Designing a nanobody against a carboxypeptidase regulatory-like domain

The target is a carboxypeptidase regulatory-like domain-containing protein from Flavobacteriia bacterium 40-80.

Target sequence: MKSSNKYILFVLVFVVAFFTGCKPKKDTVAKIYVYNNTNKVIPECRVVLWGKASPDGKGQENVVIYETAYTNSAGEAVFYFSELYQKGMAGVAILNIEAKKGNYNGSGIIKVEEEITNEATVYIAP

Starting nanobody, numbered sequentially: QVQLVESGGGLVQPGRSLRLSCAASGYTLSGEIVAWYRQAPGKQRELVASIFSNDLPYYADSVKGRFTISRDNGKNTVYLQMNSLKPEDTAVYYCNVVLDDYWGQGTQVTVSS

Here is the predicted structure of the unmutated complex.
Amino acid sequence: MKSSNKYILFVLVFVVAFFTGCKPKKDTVAKIYVYNNTNKVIPECRVVLWGKASPDGKGQENVVIYETAYTNSAGEAVFYFSELYQKGMAGVAILNIEAKKGNYNGSGIIKVEEEITNEATVYIAP
Amino acid sequence: QVQLVESGGGLVQPGRSLRLSCAASGYTLSGEIVAWYRQAPGKQRELVASIFSNDLPYYADSVKGRFTISRDNGKNTVYLQMNSLKPEDTAVYYCNVVLDDYWGQGTQVTVSS
């Protein structure tokens, strides 16, 4: 009949176990928006991200990153970088953006930080 | 009309070298991102190497230190120098202009005793 202390201890242990659980890492994502010079979204545009990891990578190898995608119907190209960060990226990378559709092209840069969605816009023109 | 023509493939023994060429006509390769892909029978096509607009190279881990990509703008040609060839390098090799998504017909490389 004296069960309240047992239930309180059980509840406390249960709550502590929940709070000490590991959470999954968030994806590292780059999202590139492509527009023309009249601010129209450009679907089916080829987008390339490339570059080295942080230039101040002390004791770490520079990583040459190379990813390609097409923009979707909303003019967005989406890149997932989880595996690339395992190859020695220092948590921040500055990548070159090159975009082309037909005779329209443009370039830019994106700063990619771990575990967030990083965004950049590129305008393409003749 | 754009054409990419790969050449320089052949049959070689392990440990030997080959140089592949990708010559373009109707298209200027200078400043373009150009890639070499390969496809072995029954396998998916895989990226081997790329040369970027500033001539920086990228290499797949399986070929780093053995393969070198380069560009000769005067000849409108991109090269893949393949040293220390292994049987695992046996494939059809394709040239690709990445941003315009142009492809060549491929050249066969066979590495065997």

All structures and outcomes here are computed predictions, untested by experiment.

1. The starting design served as the parent, the best design so far. Ser50→Glu changed a CDR2 residue that packed against target Tyr66. The variant was predicted to bind far more weakly than the parent. It had no reliable pose, perhaps because a longer, charged side chain fitted poorly beside the ring.

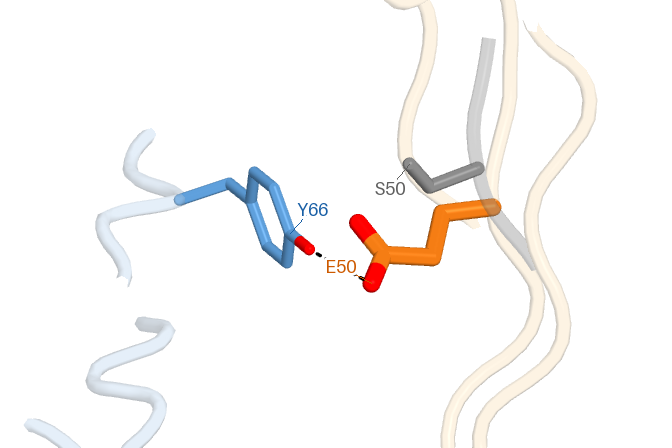
Ser50→Glu beside target Tyr66, with the old side chain gray, the new one orange and the target blue. These views use one predicted model apiece and draw its polar contacts as dashes; a bond that most other predictions lack is treated as absent in the text.

2. Leu99→Pro replaced a CDR3 residue touching target Arg46, Val48, Glu98 and Lys100. The predicted effect on binding was strongly unfavorable. No convincing complex emerged. Proline has less reach than leucine and restricts the backbone, and either could have mattered.

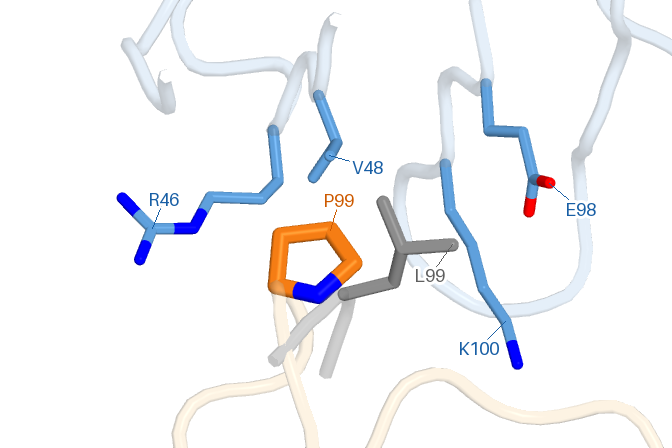
Leu99→Pro, overlaid on the parent's pose, with target Arg46, Val48, Glu98 and Lys100.

3. Ile33→Pro and Val98→Pro came together. Ile33 in CDR1 rested on target Val48 and Glu98, while the backbone of Val98 in CDR3 hydrogen-bonded to target Arg46. In brief, the prediction was much worse. The pose was uncertain; either proline, lacking an amide hydrogen, might have disrupted backbone bonding.

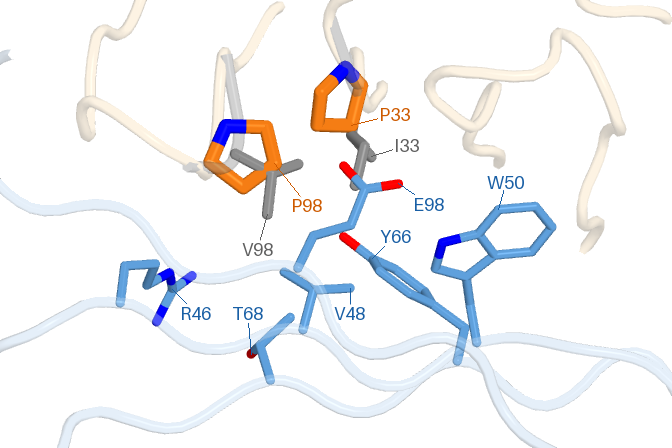
Ile33→Pro and Val98→Pro, overlaid on the parent's pose, near target Arg46, Val48 and Glu98.

4. Ser50→Arg and Phe52→Ile altered two CDR2 residues touching target Tyr66, with Phe52 also meeting target Trp50. Modelled binding was far weaker than the parent's, with no dependable placement. Crowding at position 50 would agree with variant 1, though the branched isoleucine could also have been responsible.

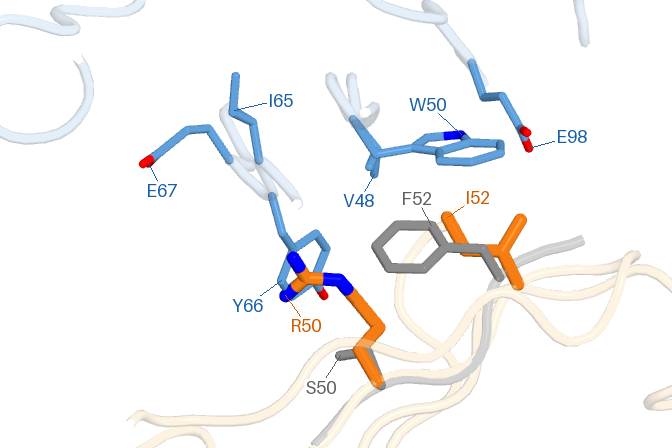
Ser50→Arg and Phe52→Ile, overlaid on the parent's pose, near target Trp50 and Tyr66.

5. Phe52→Tyr added a hydroxyl to the ring touching target Trp50 and Tyr66, and Asp101→Arg replaced a CDR3 residue hydrogen-bonded to target Tyr70. The computed verdict was strongly unfavorable, and the pose was unresolved. Burying the hydroxyl or bringing a positive charge near target Arg46 might have been costly.

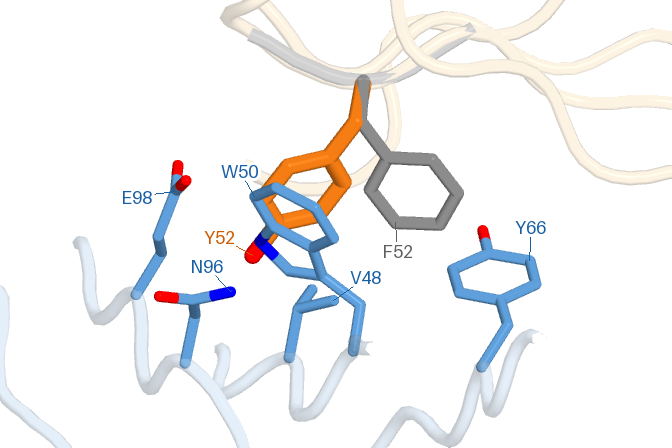
Phe52→Tyr, overlaid on the parent's pose, near target Trp50 and Tyr66.

6. Asp100→Leu removed a CDR3 carboxylate that formed a salt bridge with target Lys100. In a word, the prediction was neutral. Leucine still lay against that lysine, which gained a hydrogen bond from binder Tyr27 and a salt bridge from binder Glu32. These may have compensated, but the parent was retained.

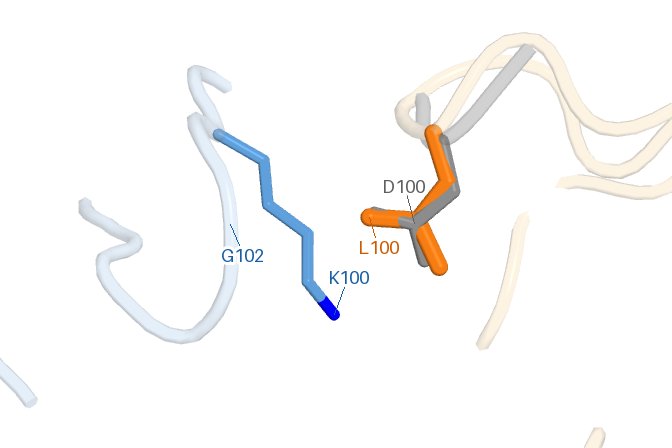
Asp100→Leu beside target Lys100 and Gly102.

7. Ser53→Thr and Pro57→Thr in CDR2 accompanied Val98→Leu. Ser53 hydrogen-bonded to target Glu98, Pro57 grazed target Val64, and Val98 made the backbone bond to target Arg46. This variant was expected to bind far more weakly than the parent. Without a credible pose, the cause could not be traced.

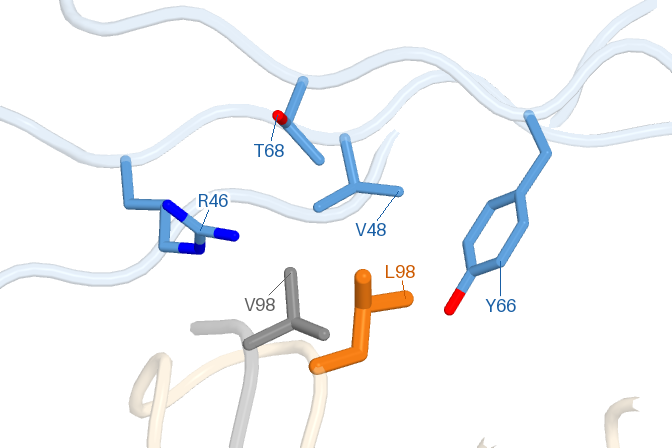
Val98→Leu near target Arg46, Val48, Tyr66 and Thr68.

8. Tyr27→Trp changed a CDR1 residue that only brushed target Lys100, and Tyr58→Ser removed a CDR2 ring lying against target Val64 and Tyr66. The predicted effect was favorable, and this variant became the parent. Trp27 made no stable target contact, and Ser58 kept only Val64. Binder Phe52 gained target Val64, Val98 reached target Tyr66, and Asp101 formed a salt bridge with target Arg46, while Ser50 lost target Tyr66 and Leu99 lost target Arg46. Removing the ring may have let the binder settle differently, although neither mutation was tested alone.

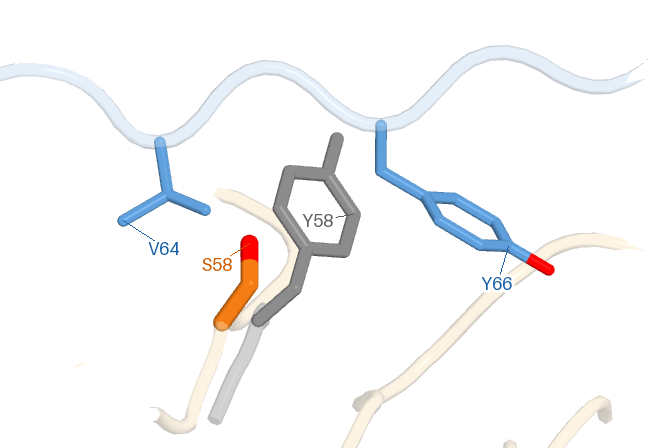
Tyr58→Ser beside target Val64 and Tyr66.

9. Phe52→Gly removed the side chain touching target Trp50, Val64 and Tyr66, while Ser58→Tyr restored the ring near target Val64. The forecast, put simply, was much worse. No clear pose remained. Tyr58 had been tolerated in the starting design, so lost packing at position 52 was the likelier cause.

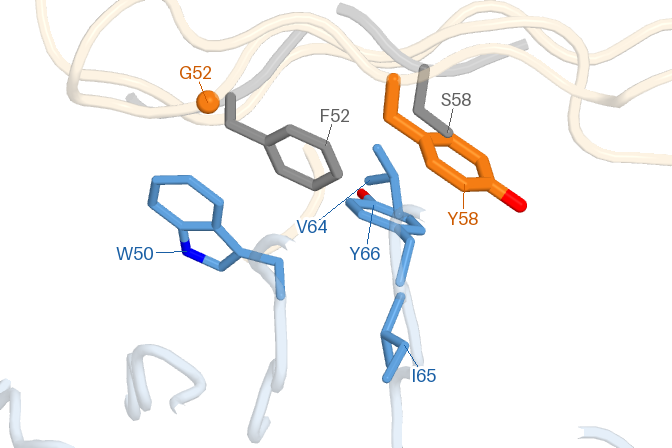
Phe52→Gly and Ser58→Tyr near target Trp50, Val64 and Tyr66.

10. Val98→Tyr and Leu99→Met changed adjacent CDR3 residues. Val98 contacted target Arg46 and Tyr66, and Leu99 touched target Val48, Glu98, Ala99 and Lys100. Predicted binding fell far below the parent's, with no trustworthy pose. Tyrosine may have been too bulky, or methionine a poor match for leucine's shape.

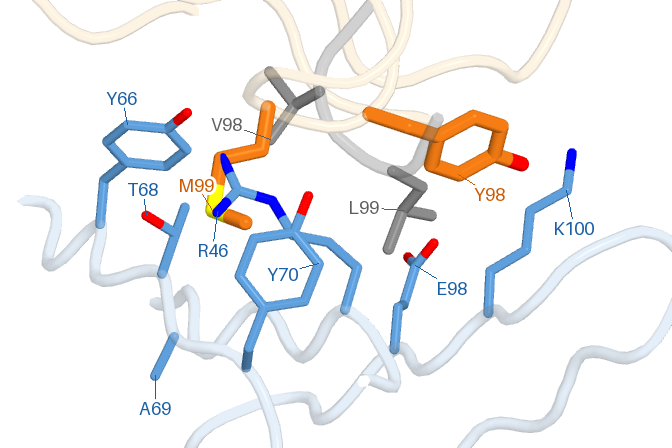
Val98→Tyr and Leu99→Met, overlaid on the parent's pose, near target Arg46, Tyr66 and Lys100.

11. Val98→Glu placed an acid where valine had touched target Tyr66 and bonded through its backbone to target Arg46. The computed effect on binding was favorable, making this the new parent. Glutamate kept the backbone bond, added a salt bridge to Arg46, packed against target Val48, Tyr66 and Thr68, and hydrogen-bonded to the last two. Binder Ile33 and Ser50 also gained target Tyr66, while Leu99 lost target Ala99. The carboxylate probably satisfied polar groups that valine's side chain could not.

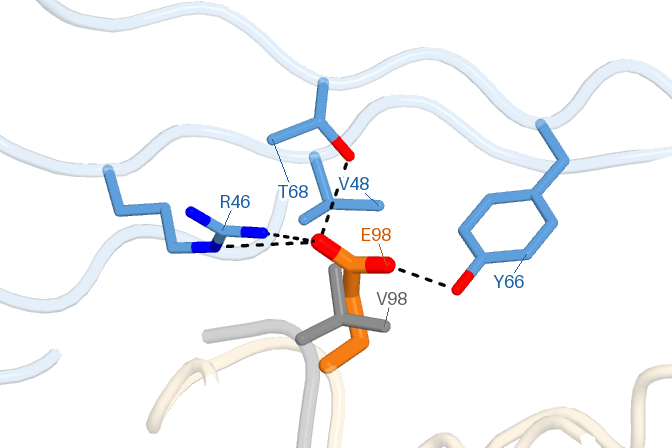
Val98→Glu among target Arg46, Val48, Tyr66 and Thr68.

12. Phe52→Met replaced the ring against target Trp50, Val64 and Tyr66, and Ser53→Lys replaced the hydrogen-bond partner of target Glu98. The prediction came out neutral, so the parent stayed. Met52 touched target Trp50, Val63 and Tyr66, and Lys53 formed a salt bridge with target Glu98. Binder Leu99 and Asp101 added packing, but Asn54, Leu56 and Ser58 lost contacts with target Trp50, Lys52 and Val64, respectively. Gains and losses apparently balanced.

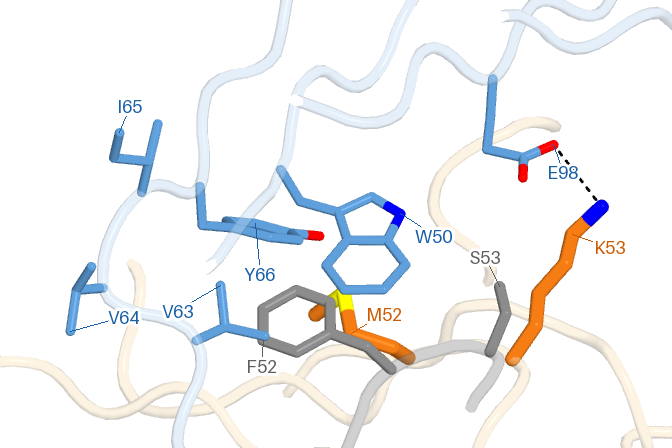
Phe52→Met and Ser53→Lys near target Trp50, Val63, Tyr66 and Glu98.

13. Leu56→Ile changed a CDR2 residue resting on target Trp50 and Lys52. The variant was predicted to bind far more weakly than the parent and could not be placed reliably. Since these residues are isomers, shape probably mattered: isoleucine branches closer to the backbone.

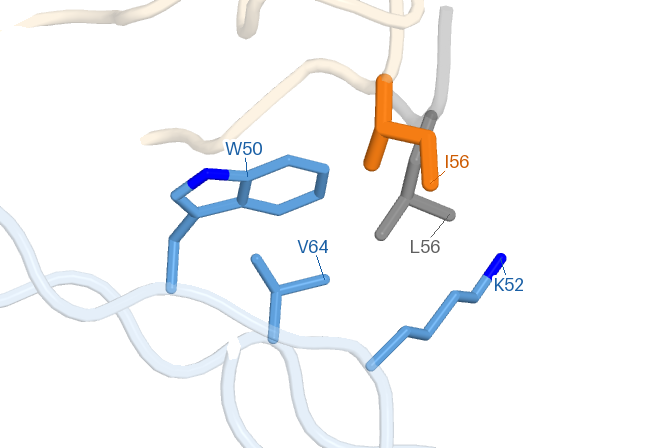
Leu56→Ile near target Trp50, Lys52 and Val64.

14. Ser53→Arg and Asp100→Ser replaced the partners of target Glu98 and Lys100, respectively. The predicted effect was strongly unfavorable, with no well-defined complex. Lys53 and Leu100 had each appeared in neutral variants, so charge alone did not readily explain this result.

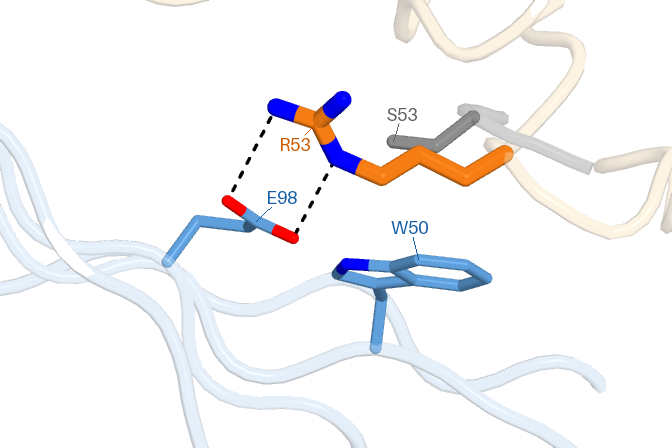
Ser53→Arg near target Trp50 and Glu98.

15. Trp27→Tyr, Ser53→Asp and Glu98→Pro were combined. Trp27 skimmed target Lys100, Ser53 bonded to target Glu98, and binder Glu98 engaged target Arg46, Val48, Tyr66 and Thr68. The short answer from the prediction was much worse. No firm pose was found. Aspartate may have repelled the target's glutamate, and proline could not reproduce the polar bonds at position 98.

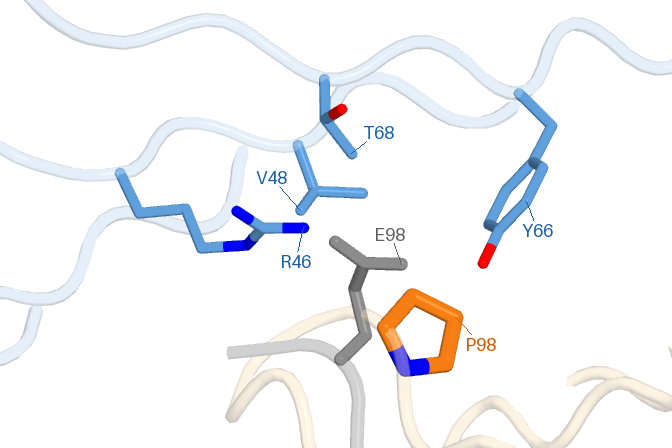
Glu98→Pro near target Arg46, Val48, Tyr66 and Thr68.

16. Ser58→Leu enlarged a residue touching target Val64. Binding was modelled as weaker than the parent's. Leucine touched both Val64 and target Tyr66, as Tyr58 once had. The added contact did not explain the decline, although crowding beside binder Phe52 was a possibility.

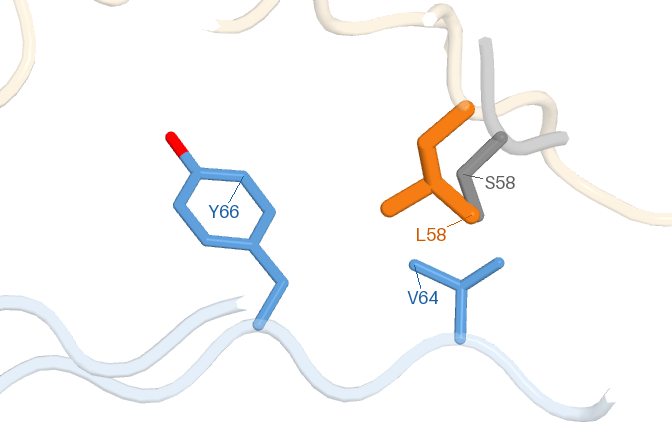
Ser58→Leu beside target Val64 and Tyr66.

17. Ile33→Pro changed a residue packed against target Val48 and Tyr66, and Ser53→Thr added a methyl group to the partner of target Glu98. The computed effect was strongly unfavorable, leaving the pose in doubt. Both mutations had appeared in earlier poorly rated combinations, but neither was isolated.

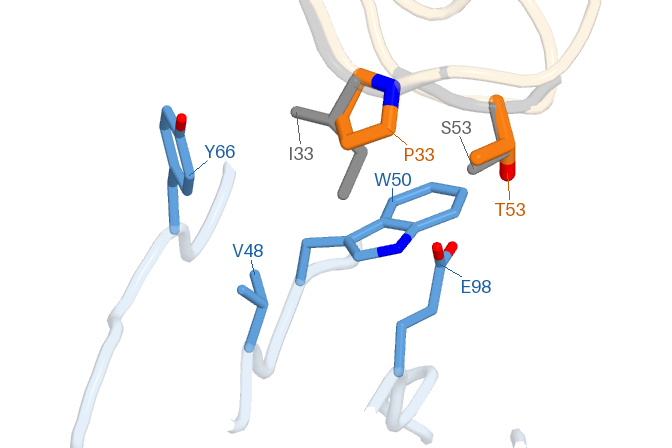
Ile33→Pro and Ser53→Thr, overlaid on the parent's pose, near target Val48, Tyr66 and Glu98.

18. Trp27→Gln, Leu56→Glu and Glu98→Gln changed, respectively, a glancing contact with target Lys100, packing against target Trp50 and Lys52, and the salt bridge to target Arg46. Summed up, the prediction was much worse. There was no reliable pose. Placing a charge against Trp50 or losing the salt bridge could each have contributed.

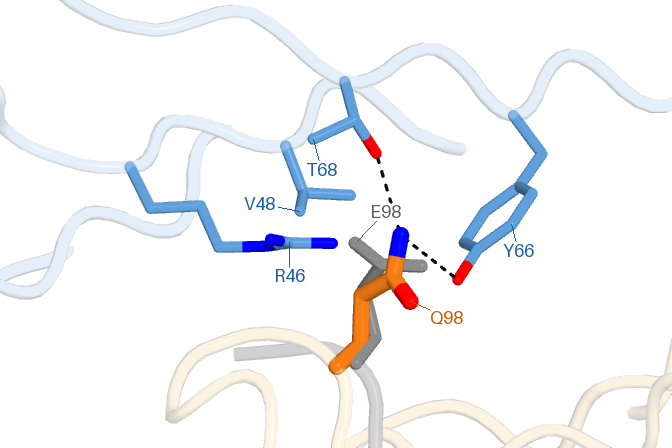
Glu98→Gln near target Arg46, Val48, Tyr66 and Thr68.

19. Ser50→Ala, Phe52→Met and Ser58→Leu were combined in CDR2. Ser50 touched target Tyr66, Phe52 touched target Trp50, Val64 and Tyr66, and Ser58 touched target Val64. This variant was predicted to bind more strongly than the parent and replaced it. Ala50 kept Tyr66, Met52 kept Trp50 and Tyr66, and Leu58 reached target Trp50, Lys52 and Val64. Binder Leu99 and Asp101 gained packing, while Asn54 lost target Trp50, Leu56 lost target Lys52, and Glu98 lost its hydrogen bond to target Thr68. Leu58 alone had been unfavorable, so its smaller or more flexible neighbors perhaps made room for it.

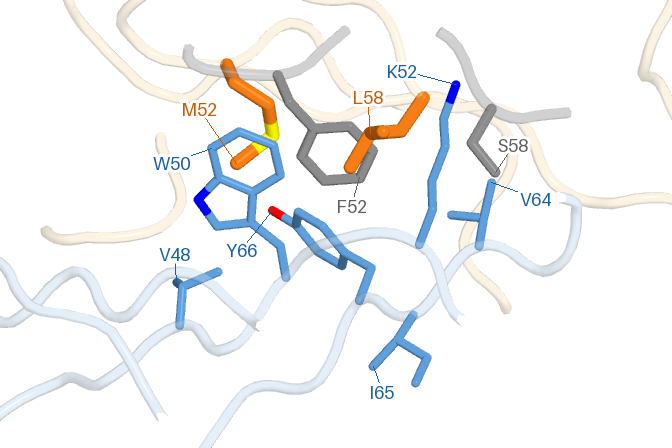
Phe52→Met and Ser58→Leu near target Trp50, Lys52, Val64 and Tyr66.

Variant 19 was the best design overall, carrying Tyr27→Trp, Ser50→Ala, Phe52→Met, Tyr58→Leu and Val98→Glu. Its predicted binding was far better than the starting design's, and its interface was modelled with confidence.

Final sequence: QVQLVESGGGLVQPGRSLRLSCAASGWTLSGEIVAWYRQAPGKQRELVAAIMSNDLPLYADSVKGRFTISRDNGKNTVYLQMNSLKPEDTAVYYCNVELDDYWGQGTQVTVSS

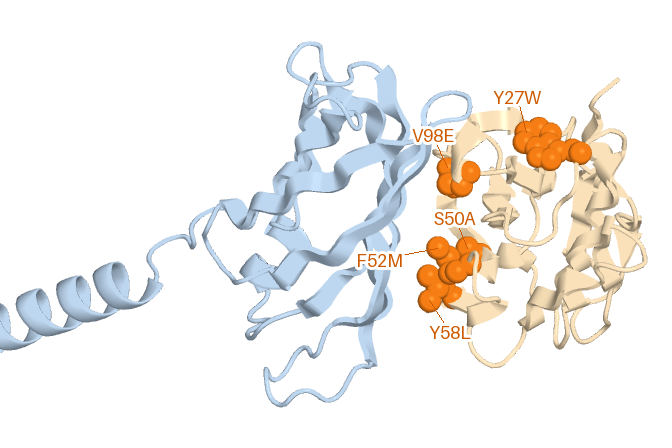
The final complex, with the target pale blue, the binder pale orange and side chains that differ from the start as orange spheres.

The predictions favor a binder that covers the target's strand surface around Val48, Trp50, Val64 and Tyr66 with well-fitted nonpolar side chains. In this nanobody, that meant Ile33, framework Leu47, a small residue at 50, methionine or phenylalanine at 52, and leucine at 56 and 99. Position 58 depended on its neighbors, with leucine favored over serine only alongside Ala50 and Met52.

They also favor polar partners for the target's charged groups. Binder Glu98, the only mutation predicted to help on its own, paired with target Arg46, as did Asp101, which also bonded to target Tyr70. Target Glu98 accepted serine at binder position 53, or lysine in combination with Met52. Binder Asp100 paired with target Lys100 but could be exchanged for leucine.

The clearest things to avoid, on these predictions, are glutamate at binder position 50, isoleucine at 56 and proline at 99. Prolines at 33 or 98, glycine at 52, an acid at 53 and arginine at 50 or 101 are also suspect, although they were seen only in combinations.